Designing a minibinder against a FIST domain protein

The target is a FIST domain-containing protein from an Omnitrophica bacterium, and the sequence used here may be just one domain of it. Its binding site spans helix and strand, with an exposed hydrophobic patch bordered by mostly acidic side chains.

Target sequence: MVGKAPELDFMVDYEIRSARRYQRFVSMVMVGNDSVDEKFQAIFPDVVRDSDECFCTDKGAFVLMGETDGTGALIAIDRYKKFFEGSVDLRFGVASFPFDGNTAEELISTALRRFGQARNGEIGTVVTTG

The 78-residue starting binder: MELKEFFKKLFKKYFPDKEELYDQFDDFLEYAIDNGKFNSYKWEDDDDDIKYIFFKFYRDFEKYYKSGKFDKFKKLIQ

A model of the two together, with the target as the first chain:
Amino acid sequence: MVGKAPELDFMVDYEIRSARRYQRFVSMVMVGNDSVDEKFQAIFPDVVRDSDECFCTDKGAFVLMGETDGTGALIAIDRYKKFFEGSVDLRFGVASFPFDGNTAEELISTALRRFGQARNGEIGTVVTTG
Amino acid sequence: MELKEFFKKLFKKYFPDKEELYDQFDDFLEYAIDNGKFNSYKWEDDDDDIKYIFFKFYRDFEKYYKSGKFDKFKKLIQ
Repeated sequence: MVGKAPELDFMVDYEIRSARRYQRFVSMVMVGNDSVDEKFQAIFPDVVRDSDECFCTDKGAFVLMGETDGTGALIAIDRYKKFFEGSVDLRFGVASFPFDGNTAEELISTALRRFGQARNGEIGTVVTTG
Repeated sequence: MELKEFFKKLFKKYFPDKEELYDQFDDFLEYAIDNGKFNSYKWEDDDDDIKYIFFKFYRDFEKYYKSGKFDKFKKLIQ
């Protein structure tokens, strides 16, 4: 139903270009479940740190994490799991520049694909490979 | 062109479906400029850096608007 935010591709591309220039990392996390309700959409942006950018989708949210590698993304994911434990069933797909892609399209599509794989797993599944 | 005018053009370009927020965005932007948010920034048309700053600023505005917390807005620009 809701399409991508018009700024998503540009902001991810900008972060990747910055990370490439300064030899840093970027992570993208797709977080959600089979369906998410308006409560998740209203609350989750307040759970995301100010340094990260949250983009709502129909199945959850994308989180853009500048200067963050896969390990840093997992730390953030643990915080999300603890916050929503017992209230919202979450799964996670992670893609990190440069290991999982070199363009905004590659990172976004990889995070989405891994989220799709995570939805086939148990609650709390985090897919970081494939 | 002035930064204010450029940001307002970008708002209309990228968020045409949010016309109802335009006046409030204008107020938010004017207040930020008056309080020095962008005083040290040098920019030119077609600058990806200023476009990124615009998107970050718009997203701060959106959080402020949805929260209903005018006090949070004042803290952001001090």

All structures and binding outcomes here were predicted by computer, and none was measured.

The starting binder made contact mainly through helix 3. Its K51, Y52 and F55 covered the patch formed by target F10, M11 and Y14. Around that patch, binder D48 paired with target R17, K56 with target E53, and R59 with target E7 and E53. A script chose the replacements. Each mutant was built from and compared with the reference, meaning the best design so far.

The first mutant carried Y52V, and predicted binding was far weaker. The tyrosine had rested against target F10, M11 and Y14 and hydrogen-bonded to E15. With valine, no reliable bound structure emerged. A short, branched side chain probably cannot span that surface, and it has no hydroxyl to offer.

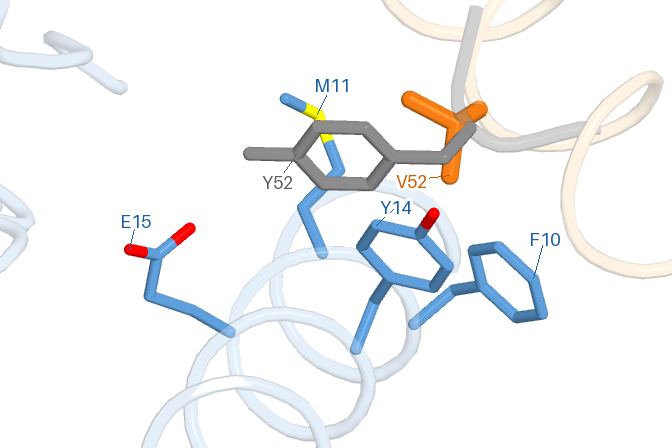
Binder Y52V beside target F10, M11, Y14 and E15, with the old side chain gray, the new one orange and target residues blue. In every panel, a dashed line is a polar contact in that particular model; a bond that most other predictions lack is treated as absent in the text.

Y52F and R59E came together, and computed binding went down sharply. The binder could not be placed with confidence. Phenylalanine lacks the hydroxyl that reached target E15, while glutamate puts a negative charge where arginine had paired with target E7 and E53. Repulsion is plausible, but either replacement could be responsible.

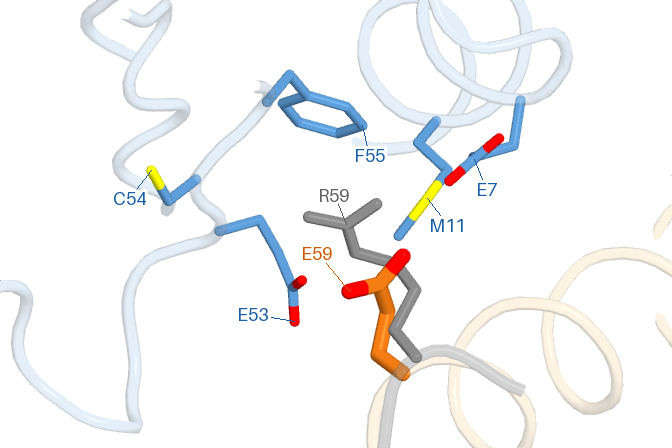
Binder R59E, laid onto the earlier pose, with target E7, M11, E53, C54 and F55.

With F55R in the binder, predicted affinity fell steeply. The ring had lain against target E7, F10 and M11, and the mutant had no convincing docked arrangement. A charged side chain likely suits this largely nonpolar spot poorly.

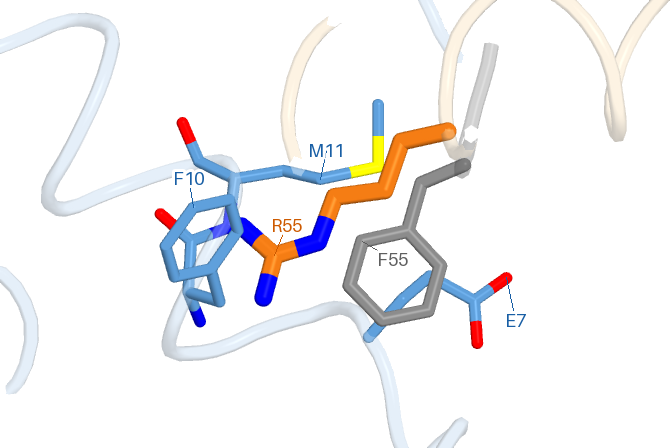
Binder F55R, overlaid on the earlier pose, with target E7, F10 and M11.

The pair E2T and S67K came out ahead in the prediction and became the reference. Neither loop position held a steady target contact before or after. Elsewhere, binder K69 gained a salt bridge to target D46, and binder F15 lost touch with target E7. A more positive binder may suit this acidic site, though neither replacement can be credited alone.

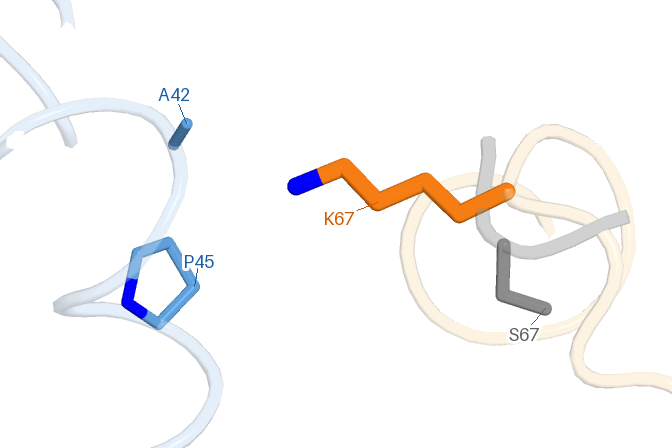
Binder S67K with target A42 and P45.

The binder replacement Y14F left predicted binding about the same and was not kept. Either ring only grazed target P6, suggesting that the hydroxyl mattered little. Binder F15 regained its contact with target E7, to no clear benefit.

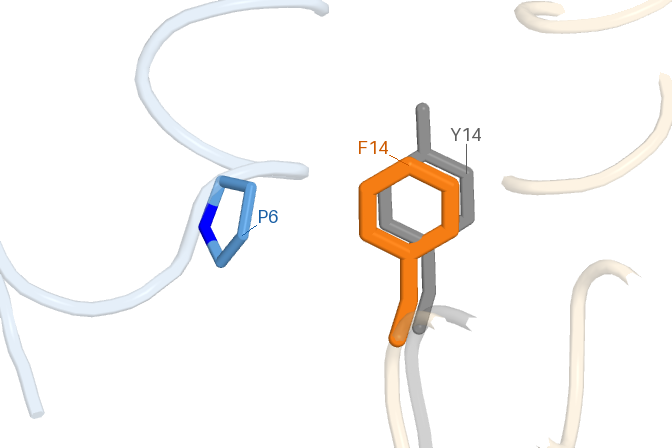
Binder Y14F beside target P6.

Next came K56L, for which computed binding went down. Leucine preserved the lysine's packing against target M11 and E53 but could not form its salt bridge to E53. That charge pair seems to be the useful part.

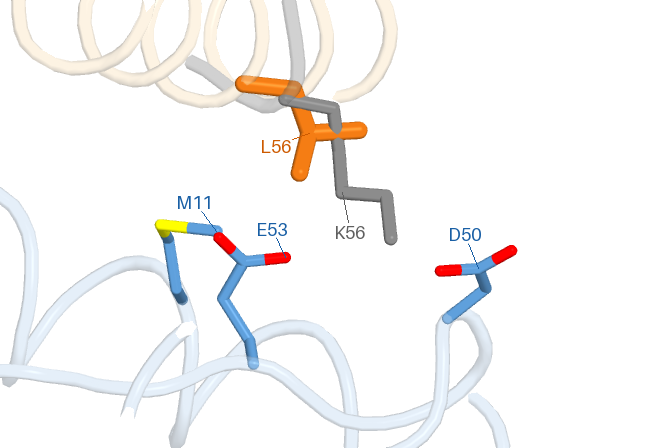
Binder K56L with target M11, D50 and E53.

Combining K51L with R59E made predicted binding much weaker. Binder K51 had leaned on target F10, and R59 had bridged to target E7 and E53, but the mutant gave no dependable complex. A second large loss involving R59E cast suspicion on the charge reversal without isolating it.

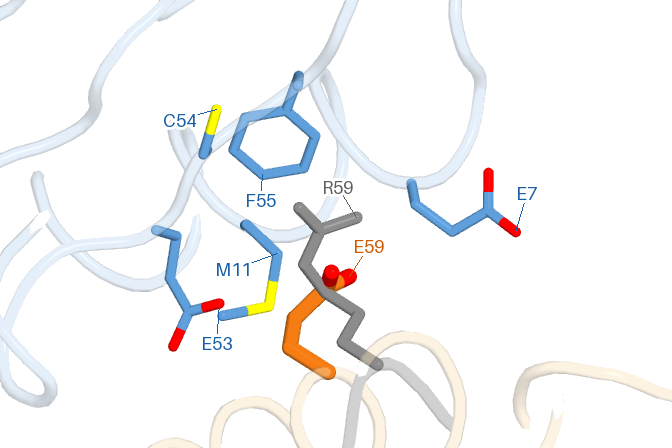
Binder R59E among target E7, M11, E53, C54 and F55.

K51P on its own came out far behind in the prediction, with no trustworthy binding geometry. Proline lacks the backbone hydrogen that a helix needs. Beyond removing the lysine's contact with target F10, it probably distorted the binder's main contact helix.

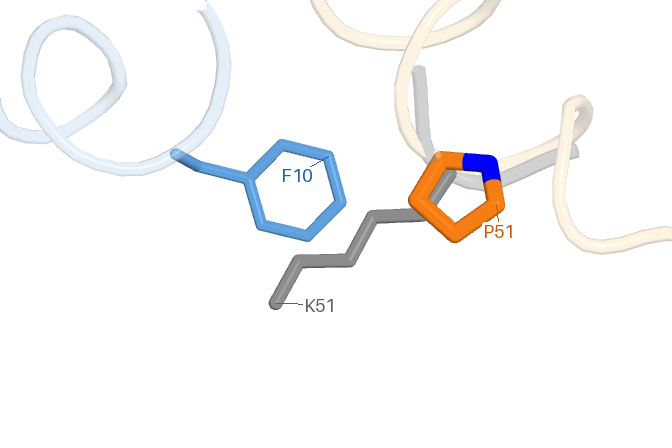
Binder K51P next to target F10.

Predicted affinity rose with F15Y, which joined E2T and S67K in the reference. In this binder loop, phenylalanine had touched only target P6. Tyrosine kept that contact, lay against target E7 and hydrogen-bonded to it, a likely source of the gain. Meanwhile, the salt bridge to target D46 passed from binder K69 to K67.

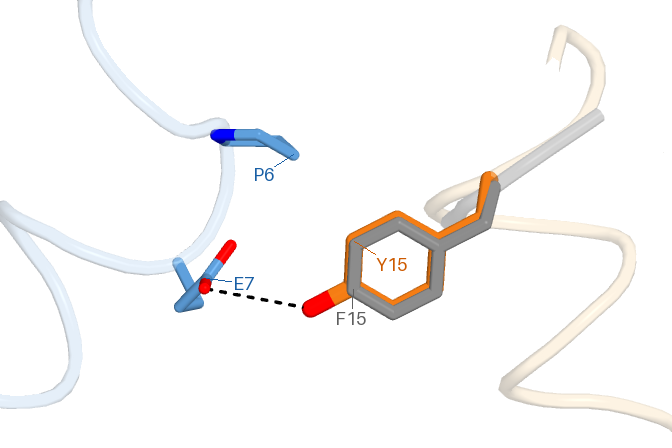
Binder F15Y with target P6 and E7.

When Y31H was paired with R59N, computed binding went down a long way. Binder position 31, in helix 2, had no lasting target contact in either form. Arginine had packed against target E7, M11 and F55, formed salt bridges to E7 and E53, and hydrogen-bonded to the C54 backbone. Asparagine managed only a hydrogen bond to target E53, although binder K63 settled against target P45 and D46. Lost packing may explain the drop, but so might an effect of Y31H on the fold.

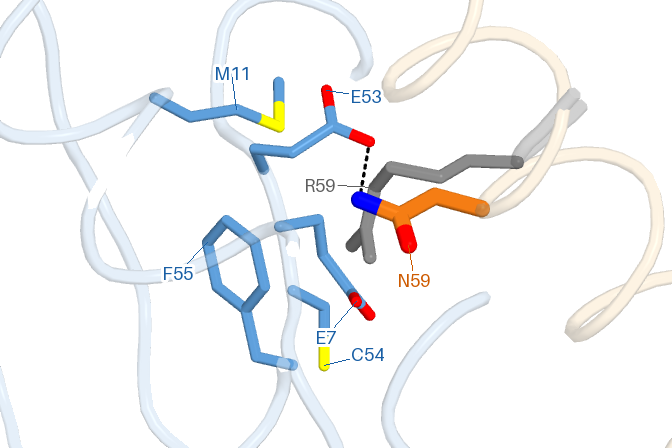
Binder R59N with target E7, M11, E53, C54 and F55.

R59V alone gave stronger predicted binding and was carried forward. Valine gave up the arginine's salt bridges and backbone hydrogen bond and simply nestled against target E7, E53 and F55. Around it, binder Y14 and F55 gained packing with target P6, as did binder Y58 with target E7. Binder Y15 stopped packing against target E7, and binder K67 lost its bridge to target D46. A compact nonpolar residue may have let the neighbouring rings sit closer, outweighing the lost charge pairs.

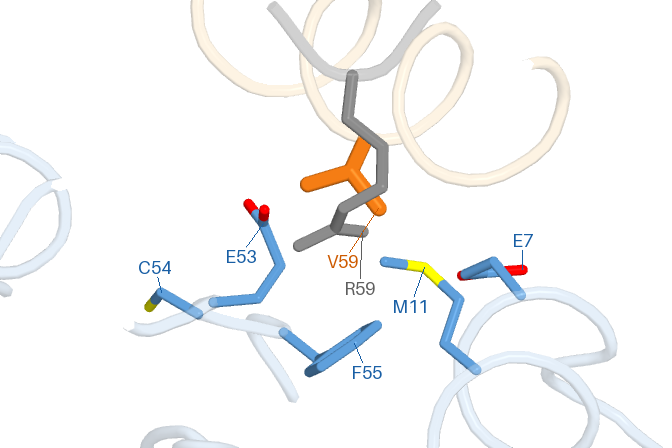
Binder R59V with target E7, M11, E53, C54 and F55.

Against this new reference, K63R came out behind in the prediction. Lysine had touched target P45 and hydrogen-bonded to its backbone. Arginine kept the touch but traded the hydrogen bond for a salt bridge to target D46, while binder V59 slipped off target E53. The new bridge apparently did not repay those losses.

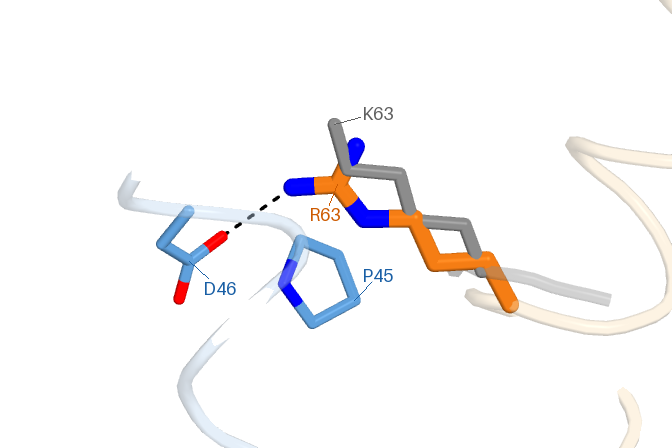
Binder K63R beside target P45 and D46.

For L29S with K63Y, predicted affinity fell heavily, and the binder's placement became uncertain. Tyrosine removed the amine suited to the backbone of target P45. Binder L29 had no steady target contact, but serine there might have loosened the fold around helix 2. The two effects cannot be separated.

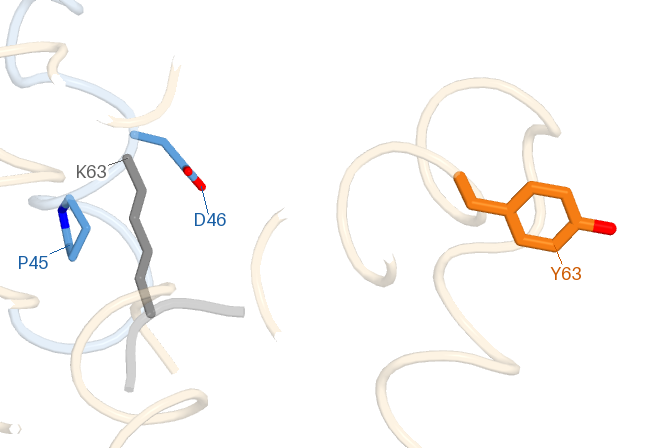
Binder K63Y, superimposed on the earlier pose, with target P45 and D46.

D60K made predicted binding weaker. The aspartate had sat near target E53, a like charge, so reversing it might have been expected to help. Yet lysine found no stable partner, and binder E62 ended up near target E7. One repulsion may have replaced another, though the contacts do not fully explain the loss.

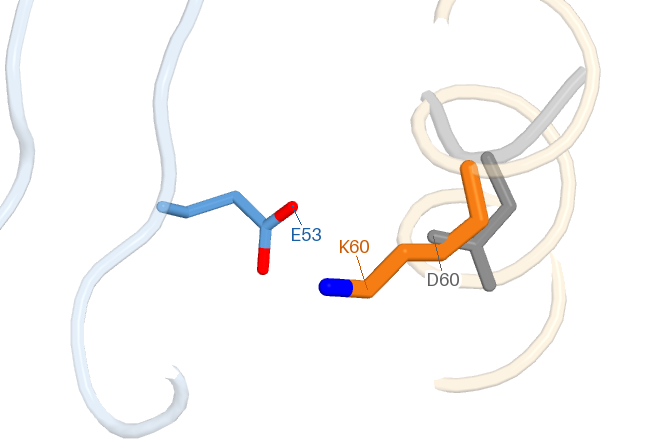
Binder D60K with target E53.

Computed binding held roughly steady with Y22F, and the reference stayed. Neither side chain at this helix 2 position engaged the target consistently.

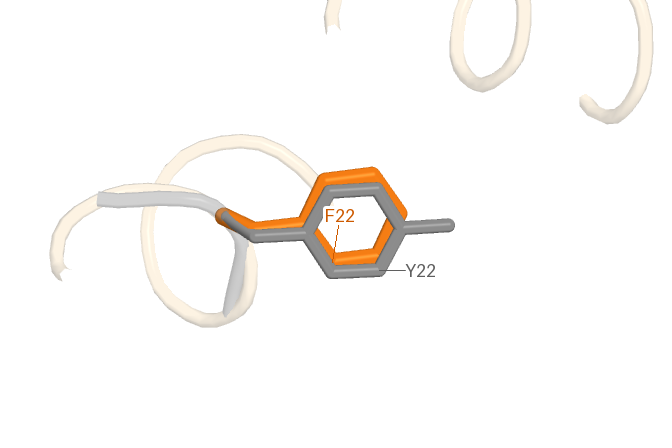
Binder Y22F, with no target residue near enough to draw.

V59L finished about level in the prediction, so valine remained. Leucine contacted target M11 and F55 where valine had met E7, E53 and F55, and binder D60 no longer sat close to target E53. The position appears to accept either aliphatic shape.

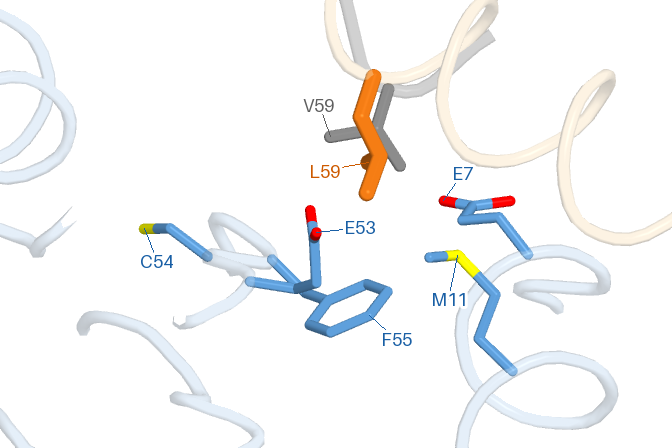
Binder V59L with target E7, M11, E53, C54 and F55.

With K51V and K63F together, predicted binding was far weaker. Valine lost the contact with target F10, and phenylalanine left target P45 for E38, K39, A42 and I43. Binder V59 and D60 drew away from target E53, and a salt bridge between binder K69 and target D46 disappeared. This suggests that the binder shifted, though either replacement could have caused it.

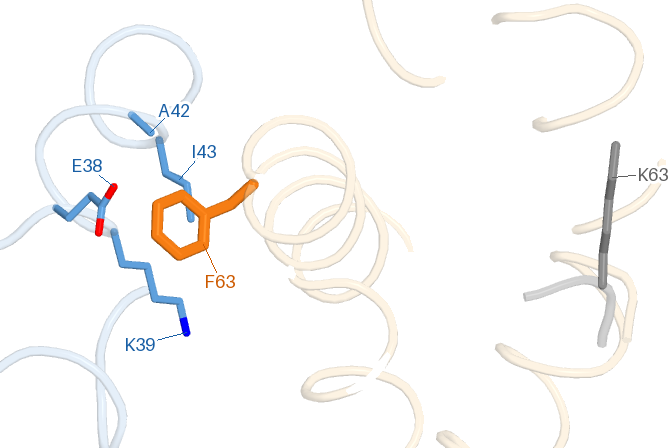
Binder K63F, with the old binder laid onto the new pose, beside target E38, K39, A42 and I43.

The best design overall carried E2T, F15Y, R59V and S67K. Its predicted binding was far stronger than that of the starting binder, and its interface was modelled with confidence.

Final sequence: MTLKEFFKKLFKKYYPDKEELYDQFDDFLEYAIDNGKFNSYKWEDDDDDIKYIFFKFYVDFEKYYKKGKFDKFKKLIQ

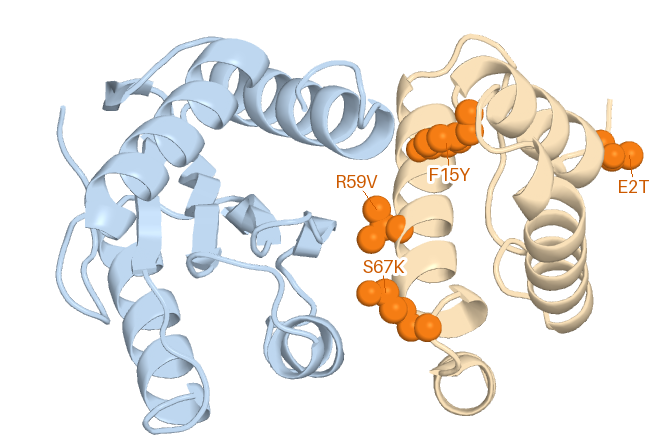
The final complex, with the target pale blue, the binder pale orange and side chains that differ from the start as orange spheres.

For this target, the predictions favor a helix with large aromatic residues at binder positions 52 and 55, covering target F10 and M11. Beside them they favor valine or leucine at 59, and a tyrosine at 15 that can hydrogen-bond to target E7. Lysine appears to suit binder position 51 against target F10, 56 against target E53, and 63 at the backbone of target P45. At the edges, the final model paired binder D48 with target R17, and binder K69 and K72 with target D46, though those positions were never varied.

The predictions argue against shrinking or charging the aromatic core, putting proline in helix 3, removing the charge at binder position 56, or placing lysine at 60 or arginine at 63. Glutamate or asparagine at 59 and aromatic rings at 63 also look unpromising, with the caution that each was seen only alongside another replacement.